The target is acetyl-coenzyme A synthetase, possibly a single domain of it.

Target sequence: MEDTTWFLTGDITSKDEDGYLFFGGRDDDVINSSGYRIGPMEVENALMEHQAVQECAAVASPDGTRGEVVKAFIILKPGHAPSDALAKELQTFTKALTAPYKYPRRIAFVDGLPKTATGKIQRRLLKQQEFEGQDA

Starting binder: SRFFRRRLIKKLRKAIKKNRKKLRKLLKKAKKGKKVPRYFRFGGAVIDHNIFKRNLSEKQKDELFEDRLKQFDEYAEWLLKKLQ

Computed backbone of the complex, before any changes:
Amino acid sequence: MEDTTWFLTGDITSKDEDGYLFFGGRDDDVINSSGYRIGPMEVENALMEHQAVQECAAVASPDGTRGEVVKAFIILKPGHAPSDALAKELQTFTKALTAPYKYPRRIAFVDGLPKTATGKIQRRLLKQQEFEGQDA
Amino acid sequence: SRFFRRRLIKKLRKAIKKNRKKLRKLLKKAKKGKKVPRYFRFGGAVIDHNIFKRNLSEKQKDELFEDRLKQFDEYAEWLLKKLQ
Repeated sequence: MEDTTWFLTGDITSKDEDGYLFFGGRDDDVINSSGYRIGPMEVENALMEHQAVQECAAVASPDGTRGEVVKAFIILKPGHAPSDALAKELQTFTKALTAPYKYPRRIAFVDGLPKTATGKIQRRLLKQQEFEGQDA
Repeated sequence: SRFFRRRLIKKLRKAIKKNRKKLRKLLKKAKKGKKVPRYFRFGGAVIDHNIFKRNLSEKQKDELFEDRLKQFDEYAEWLLKKLQ
């Protein structure tokens, strides 16, 4: 309450019935990694700052100990090839740019992302695939 | 100004120490299945203690405990760097 934690609110801001601030989209999109509540949009926005990233989506991926981890699905710009080195570079970049607990612990490079008829990325479908036995 | 920044850093370091101790105590209770407030806040971070209510082995509970403190320490250092 008065522990001065609020003067450093450069993170996602949100609010729910327990009085903390929340700003990151719908509750069913929220990722709960080791108990940290993470909004996927902030992760995606950080990834989009990287020169190699054309498009991305961040969703929950199941993890035994952590419950969930952030997994990012990334479409690379032309001239960039998927590699373990690039995945680590994106993880390091994101960890430095946003709060470190939010970085994507898992990265998949993909050729396309599922979208609605209006072009919105369907995080729900990606998350569903992660939890239905196509885990990375 | 430089004096204002140094004052904020000093206050943040004190808050980090206080909240790390509080978090560690709450995590010990949560690991044992004792009642704790569901949420712990520090900075913009919100930590859900219900993560310990899953069907976890004792090894997994120990790993989660250590992971939580490690991530708190990384977050605290990141916050300090933002002020510097």

Every structure and every shift in binding below comes from computation, not measurement.

## Trial 1

Problem: The binder's swaps are arginine 41, phenylalanine 42 and alanine 45 to leucine, in the strands, and helical leucine 79 to phenylalanine. Only Ala45 makes substantial contact, with the target's Tyr36 and Tyr101. Which way is binding pushed?

Solution: Downward, by prediction. The binder shifts, and Leu45 keeps Tyr101 but loses Tyr36. New packing on the target's Thr4 and Phe7 apparently cannot compensate.

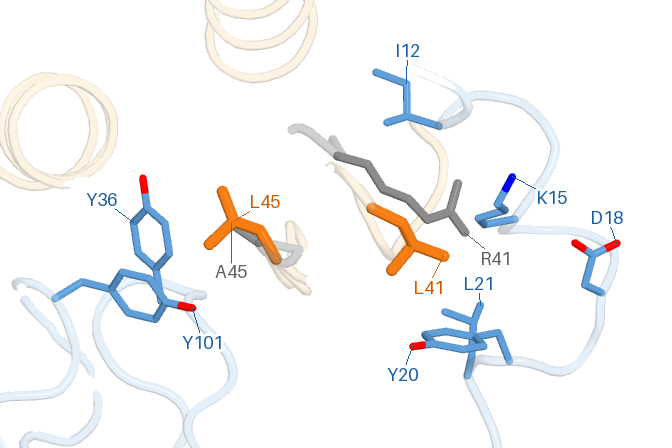
Arginine 41 and alanine 45 to leucine (old side chains gray, new orange), with the target's Asp18, Tyr36 and Tyr101 in blue. The close-ups each come from a single predicted structure, whose polar contacts are dashed; the text follows the consensus of the predictions, so the two can differ.

## Trial 2

Problem: Imagine swapping phenylalanine 42 to histidine and, in the second helix, glutamine 60 and leucine 64 to methionine and tyrosine 75 to alanine. Leu64 touches the target's Ser34, and Tyr75 its Ala99, Pro100 and Tyr101. How would affinity compare?

Solution: Predicted affinity is far lower. Met64 moves to the target's Thr65, and Ala75 reaches only Tyr101. Removing the ring probably leaves that nonpolar patch poorly covered.

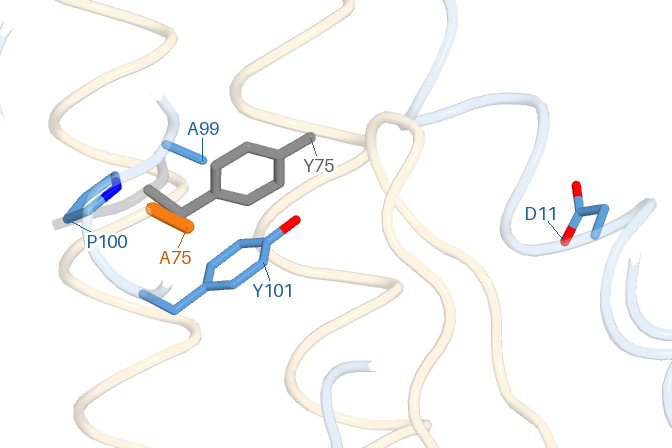
Tyrosine 75 to alanine, beside the target's Ala99, Pro100 and Tyr101.

## Trial 3

Problem: Isoleucine 47, on the second strand against the target's Tyr36, goes to leucine. Leucine 56 to methionine and lysine 82 to leucine involve little or no contact. Where does this variant rank?

Solution: Far below the start in predicted binding. Leu47 still meets Tyr36, but the binder moves and its Asp48 loses a hydrogen bond to the target's Asn32. Isoleucine's branching near the backbone may suit this strand better.

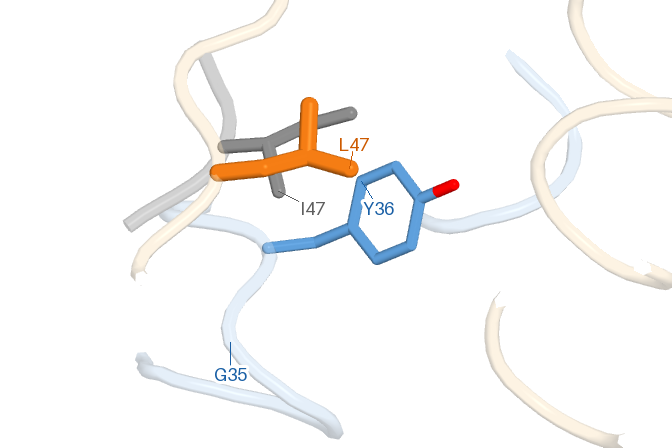
Isoleucine 47 to leucine, near the target's Gly35 and Tyr36.

## Trial 4

Problem: Which way do tyrosine 39 to aspartate, isoleucine 47 to arginine and phenylalanine 72 to tyrosine push binding? Tyr39, on the first strand, rests against the target's Tyr20 and Arg37; Ile47 packs against its Tyr36, which Phe72 grazes.

Solution: Sharply downward in the model. Asp39 loses contact, Arg47 only brushes the target's Gly35, and the binder's Val46 stops pairing with Arg37. Charges seem poor substitutes for this packing.

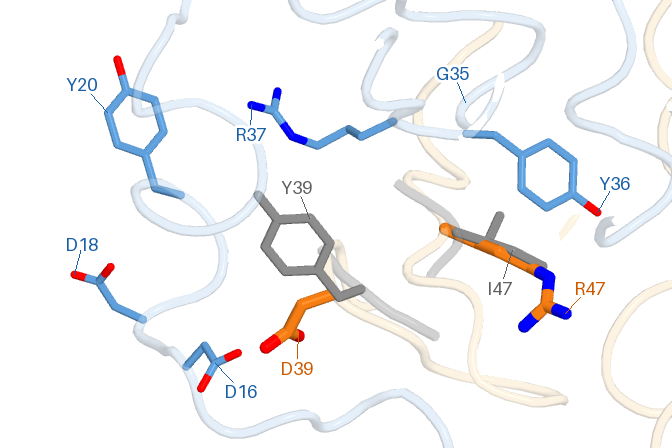
Isoleucine 47 to arginine and tyrosine 39 to aspartate, with the target's Tyr20, Tyr36 and Arg37.

## Trial 5

Problem: Picture alanine 15 and leucine 26 to glutamate and proline 37 to lysine, all off the interface, plus isoleucine 51 to valine, in a loop against the target's Ser34 and Gly35. How does affinity compare?

Solution: It is predicted higher, making this the best design so far, with all four swaps carried forward. Val51 keeps the same partners, so contacts do not explain the gain. A smaller side chain or a more polar surface might help.

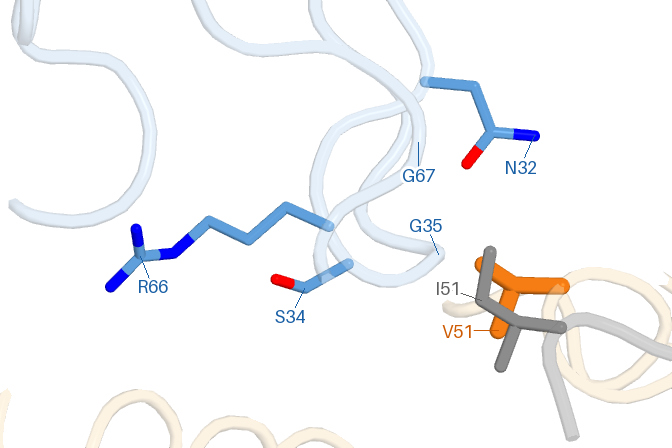
Isoleucine 51 to valine, beside the target's Ser34 and Gly35.

## Trial 6

Problem: Rank alanine 45 to glycine, leucine 64 to lysine and glutamine 71 to alanine against the best design so far. Leu64 touches the target's Ser34, to which helical Gln71 hydrogen-bonds; Ala45 and Gln71 both meet its Tyr36 and Tyr101.

Solution: The prediction puts it far below, with no reliable binding arrangement. Trimming the side chains against both tyrosines plausibly removes too much support.

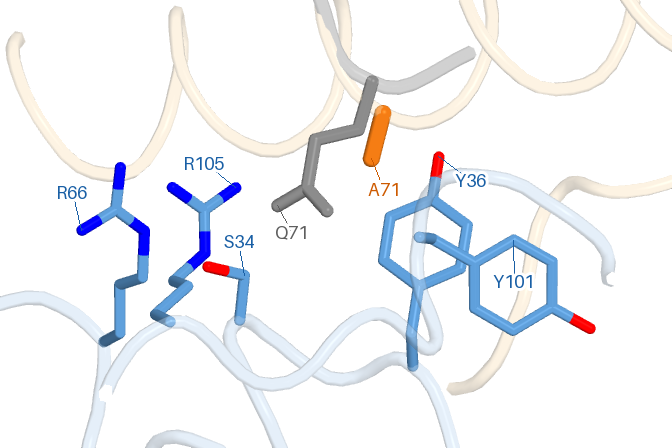
Glutamine 71 to alanine, overlaid on the earlier pose near the target's Ser34, Tyr36 and Tyr101.

## Trial 7

Problem: Take isoleucine 47 and aspartate 67 to glutamine, valine 51 to tyrosine and leucine 56 to serine. Helical Asp67 hydrogen-bonds to the target's Ser34 and salt-bridges its Arg66; Ile47 and Val51 line its Ser34–Tyr36 stretch. Which way does binding move?

Solution: Steeply down, by computation, and the binder cannot be placed with confidence. Glutamine lacks the bridging charge, and tyrosine may crowd the target's loop.

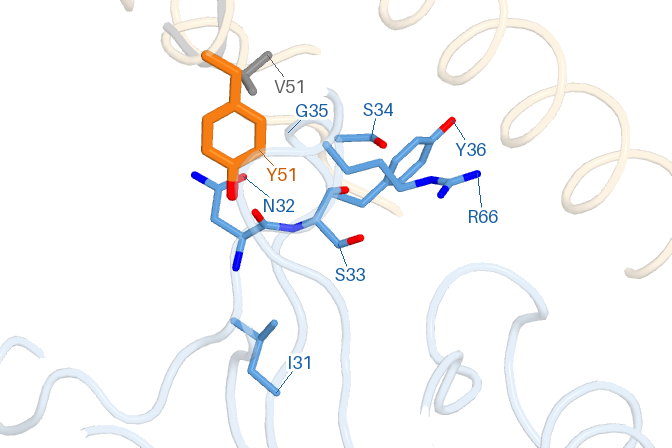
Valine 51 to tyrosine, overlaid on the earlier pose by the target's Ser34 and Gly35.

## Trial 8

Problem: Suppose alanine 45, valine 51 and tyrosine 75 all go to phenylalanine. They touch the target's Tyr36 and Tyr101, Ser34 and Gly35, and Ala99 and Tyr101, respectively. How would affinity compare?

Solution: Modelled affinity is much lower. Phe51 also reaches the target's Arg66, but Phe75 loses Tyr101 and the binder's Asp67 releases Ser34. The added bulk probably displaces the binder.

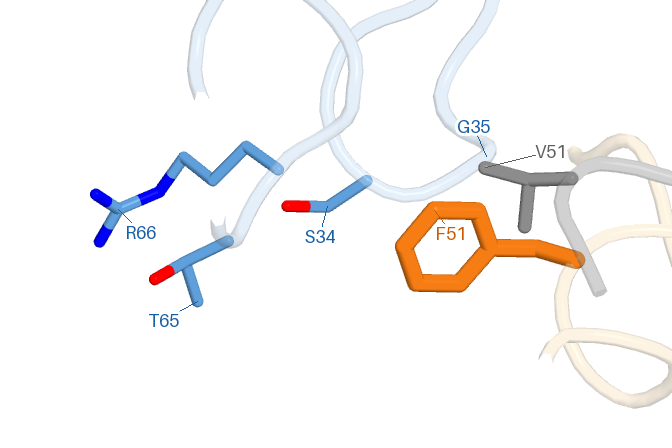
Valine 51 to phenylalanine, with the target's Ser34, Gly35 and Arg66.

## Trial 9

Problem: Where does a variant with arginine 54 to isoleucine, leucine 64 to histidine, aspartate 67 to leucine and phenylalanine 72 to methionine rank? Arg54, in a loop, hydrogen-bonds to the target's Gly64 and Thr65 backbone; Leu64 meets its Ser34, Asp67 its Ser34 and Arg66, and Phe72 its Tyr36.

Solution: Below the best design so far, as predicted. His64 gains a hydrogen bond to Thr65, but Ile54 and Leu67 cannot make their predecessors' polar bonds, a likely net loss.

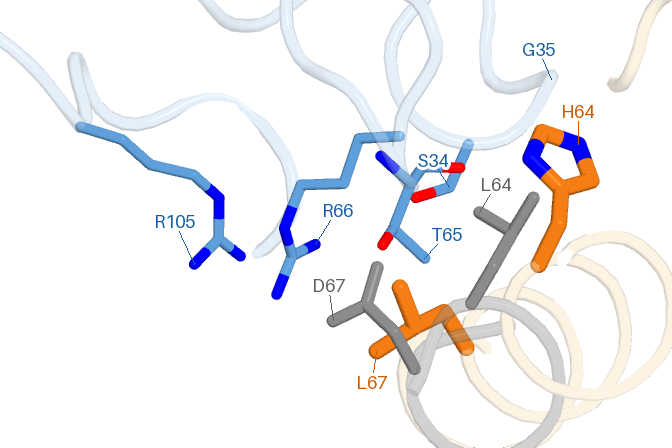
Aspartate 67 to leucine and leucine 64 to histidine, near the target's Ser34, Thr65 and Arg66.

## Trial 10

Problem: Which way do isoleucine 47 and tyrosine 75 to leucine, with aspartate 67 to glutamate, push binding? Ile47 meets the target's Tyr36, Tyr75 its Ala99 and Tyr101, and Asp67 its Ser34 and Arg66.

Solution: Far downward in the prediction. Glu67 bridges the target's Arg66 and Arg105 but loses Ser34, while Leu75 loses Ala99. Extra charge pairing seems unable to make up for a poorer fit.

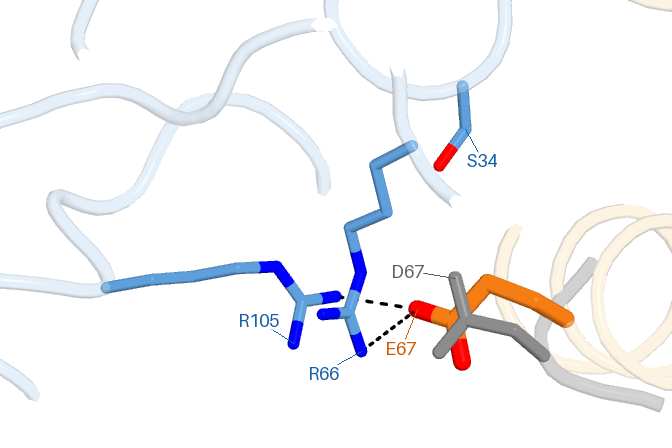
Aspartate 67 to glutamate, with the target's Ser34, Arg66 and Arg105.

## Trial 11

Problem: Imagine leucine 56 to tryptophan, aspartate 67 to phenylalanine, glutamate 74 to alanine and tyrosine 75 to glycine. Asp67 and helical Glu74 salt-bridge the target's Arg66 and Lys95, respectively, with Tyr75 against its Ala99 and Tyr101. How would affinity compare?

Solution: Expected affinity is far lower, and no dependable complex emerges. Losing the charges and ring probably unseats the helix, which glycine may also weaken.

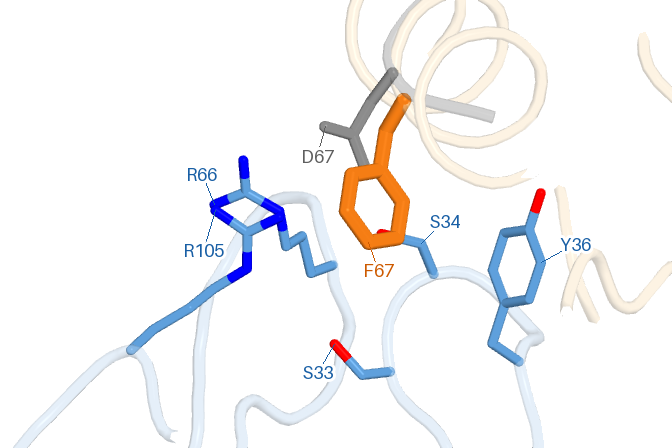
Aspartate 67 to phenylalanine, overlaid on the earlier pose near the target's Ser34 and Arg66.

## Trial 12

Problem: How does alanine 45 to glycine rank when combined with glutamine 71 to glutamate and glutamate 74 to alanine? Ala45 and Gln71 touch the target's Tyr36 and Tyr101, and Glu74 its Lys95 and Pro100.

Solution: Far lower in computed binding, with an uncertain placement. Gly45 may loosen the strand, and Ala74 cannot pair with Lys95.

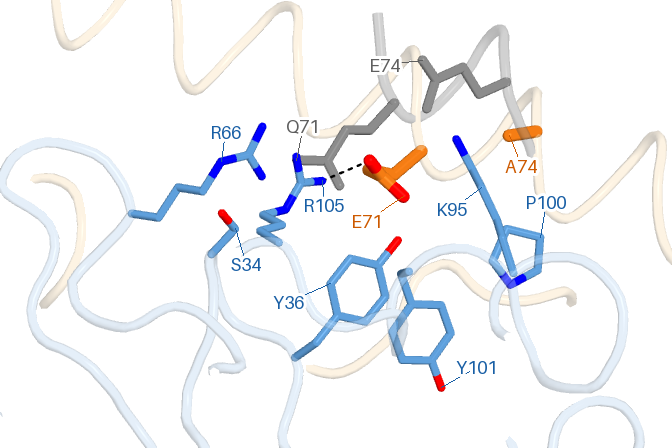
Glutamine 71 to glutamate and glutamate 74 to alanine, with the target's Tyr36, Lys95 and Pro100.

## Trial 13

Problem: Consider tyrosine 39 to arginine, alanine 45 to isoleucine and glutamate 74 to aspartate. Tyr39 touches the target's Arg37, Ala45 its Tyr36 and Tyr101, and Glu74 its Lys95 and Pro100. Which way does binding go?

Solution: Strongly downward, the model says. Ile45 keeps both tyrosines, but Arg39 brings like charge beside Arg37, and Asp74 loses Lys95, probably because it is too short.

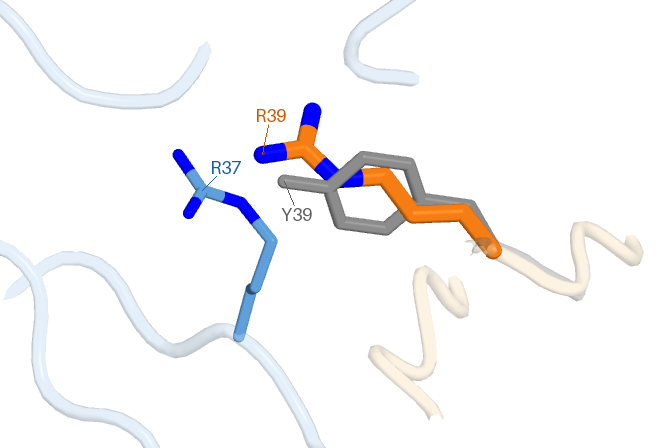
Tyrosine 39 to arginine beside the target's Arg37, with the old binder overlaid on the new pose.

## Trial 14

Problem: Picture isoleucine 47 and arginine 54 to glutamine, plus leucine 64 to methionine. These residues meet the target's Tyr36, its Gly64 and Thr65, and its Ser34, respectively. How would affinity compare?

Solution: It is predicted far lower. Gln47 hydrogen-bonds to Tyr36, but Gln54 loses contact, Met64 leaves Ser34 and the binder's Val46 unpairs from the target's Arg37. The new bond seems a poor trade for strand pairing.

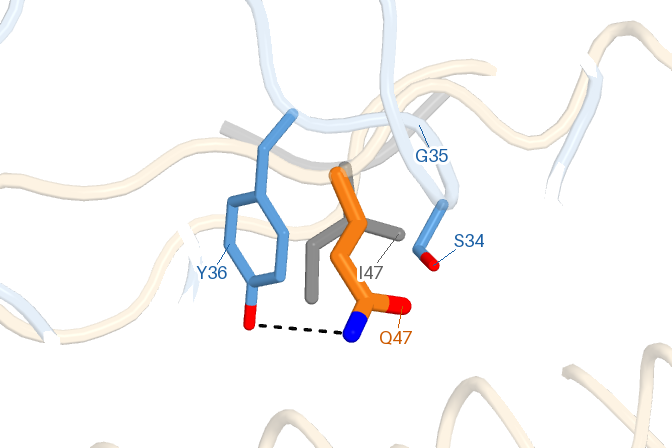
Isoleucine 47 to glutamine near the target's Tyr36, with the old binder overlaid on the new pose.

## Trial 15

Problem: Rank lysine 37 to glutamate, alanine 45 to methionine and valine 51 to isoleucine. Lys37 makes no lasting contact; Ala45 meets the target's Tyr36 and Tyr101, and Val51 its Ser34 and Gly35.

Solution: Far below the best design so far, by prediction. Met45 and Ile51 keep those partners, but the binder's Glu63 and Asp67 lose hydrogen bonds to the target's Thr65 and Ser34. Extra bulk may nudge the helix away.

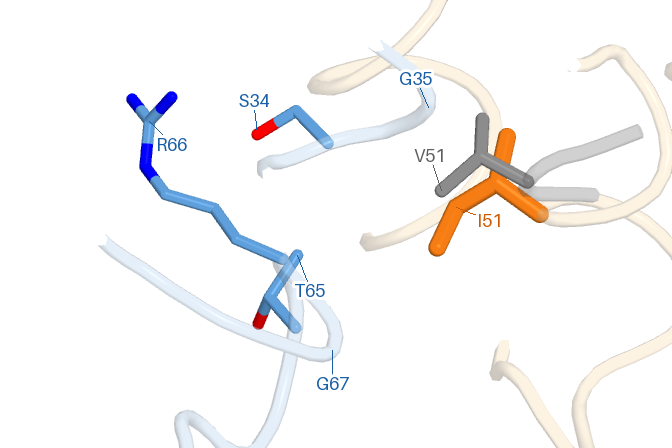
Valine 51 to isoleucine, by the target's Ser34 and Gly35.

## Trial 16

Problem: Which way do leucine 8 to alanine, arginine 41 to lysine and arginine 68 to isoleucine push binding? Leu8 and Arg41 make little or no contact. Helical Arg68 lies against the target's Ser34 and Tyr36 and hydrogen-bonds to both.

Solution: Upward in the model, so these swaps join the best design so far. Ile68 loses the Ser34 hydrogen bond but keeps the packing, and the shifted binder's Gln71 bonds to the target's Arg105. A compact nonpolar residue may suit Tyr36, though no swap is tested alone.

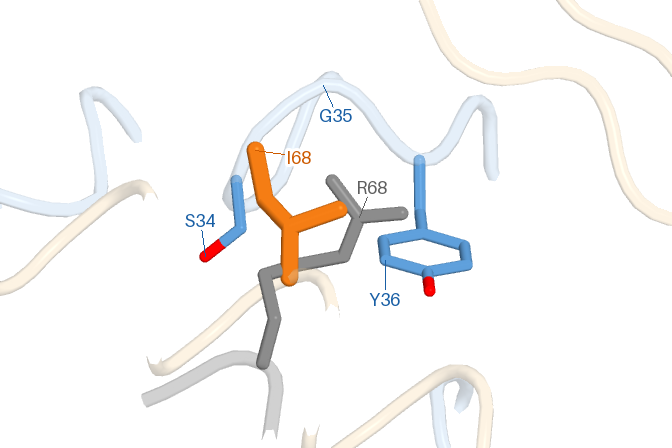
Arginine 68 to isoleucine, beside the target's Ser34 and Tyr36.

## Trial 17

Problem: Imagine glutamate 15 to isoleucine, tyrosine 39 to lysine and valine 46 to aspartate. Glu15 is off the interface. Tyr39 and Val46 touch the target's Arg37, Val46 also pairing with its backbone. How would affinity compare?

Solution: Predicted affinity is lower. Asp46 salt-bridges Arg37 but loses the backbone pairing, and Lys39 places positive charge nearby. Aspartate's weak preference for strands may contribute.

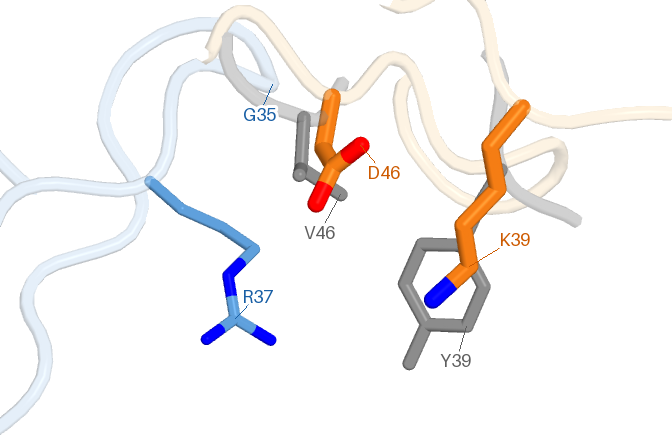
Valine 46 to aspartate and tyrosine 39 to lysine, near the target's Arg37.

## What the target wants

The best design overall comes from trial 16, retains the swaps of trial 5, and is predicted to bind far better than the start.

Final binder: SRFFRRRAIKKLRKEIKKNRKKLRKELKKAKKGKKVKRYFKFGGAVIDHNVFKRNLSEKQKDELFEDILKQFDEYAEWLLKKLQ

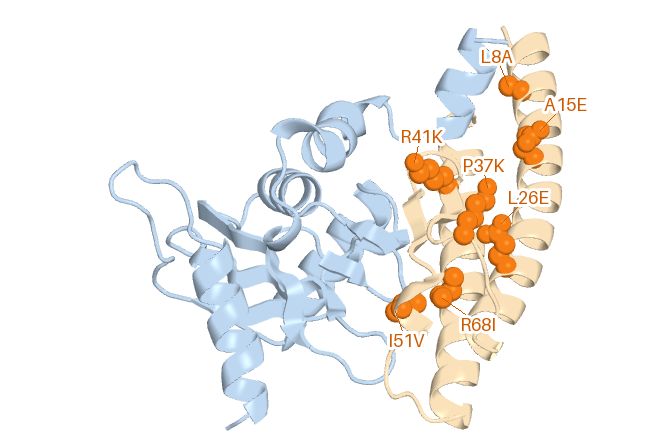
The whole final complex, with the target pale blue, the binder pale orange and side chains changed from the start as orange spheres.

Because swaps came in groups, preferences at single positions are inferences. The predictions favor a binder strand paired with the target's Gly35–Arg37: small Ala45, branched nonpolar Val46 and Ile47, and Asp48 bonded to the target's Asn32. Beside it, they favor Tyr39 against the target's Arg37 and compact Val51 against its Ser34 and Gly35.

Along the binder's second helix, they favor nonpolar Leu64 and Ile68 at the target's Ser34, polar Gln71 near its Tyr36 and Arg105, and aromatic Tyr75 and Trp78 (never varied) over its Ala99–Pro100 patch. The binder's Asp67 and Glu74 supply acids of suitable reach for the target's Arg66 and Lys95, while its Arg54 holds the target's Gly64–Thr65 backbone.

The predictions disfavor glycine or bulk at binder position 45, rings at 51, charge at 39, the replacements tried at 47 and 75, and new contacts gained at the cost of strand pairing.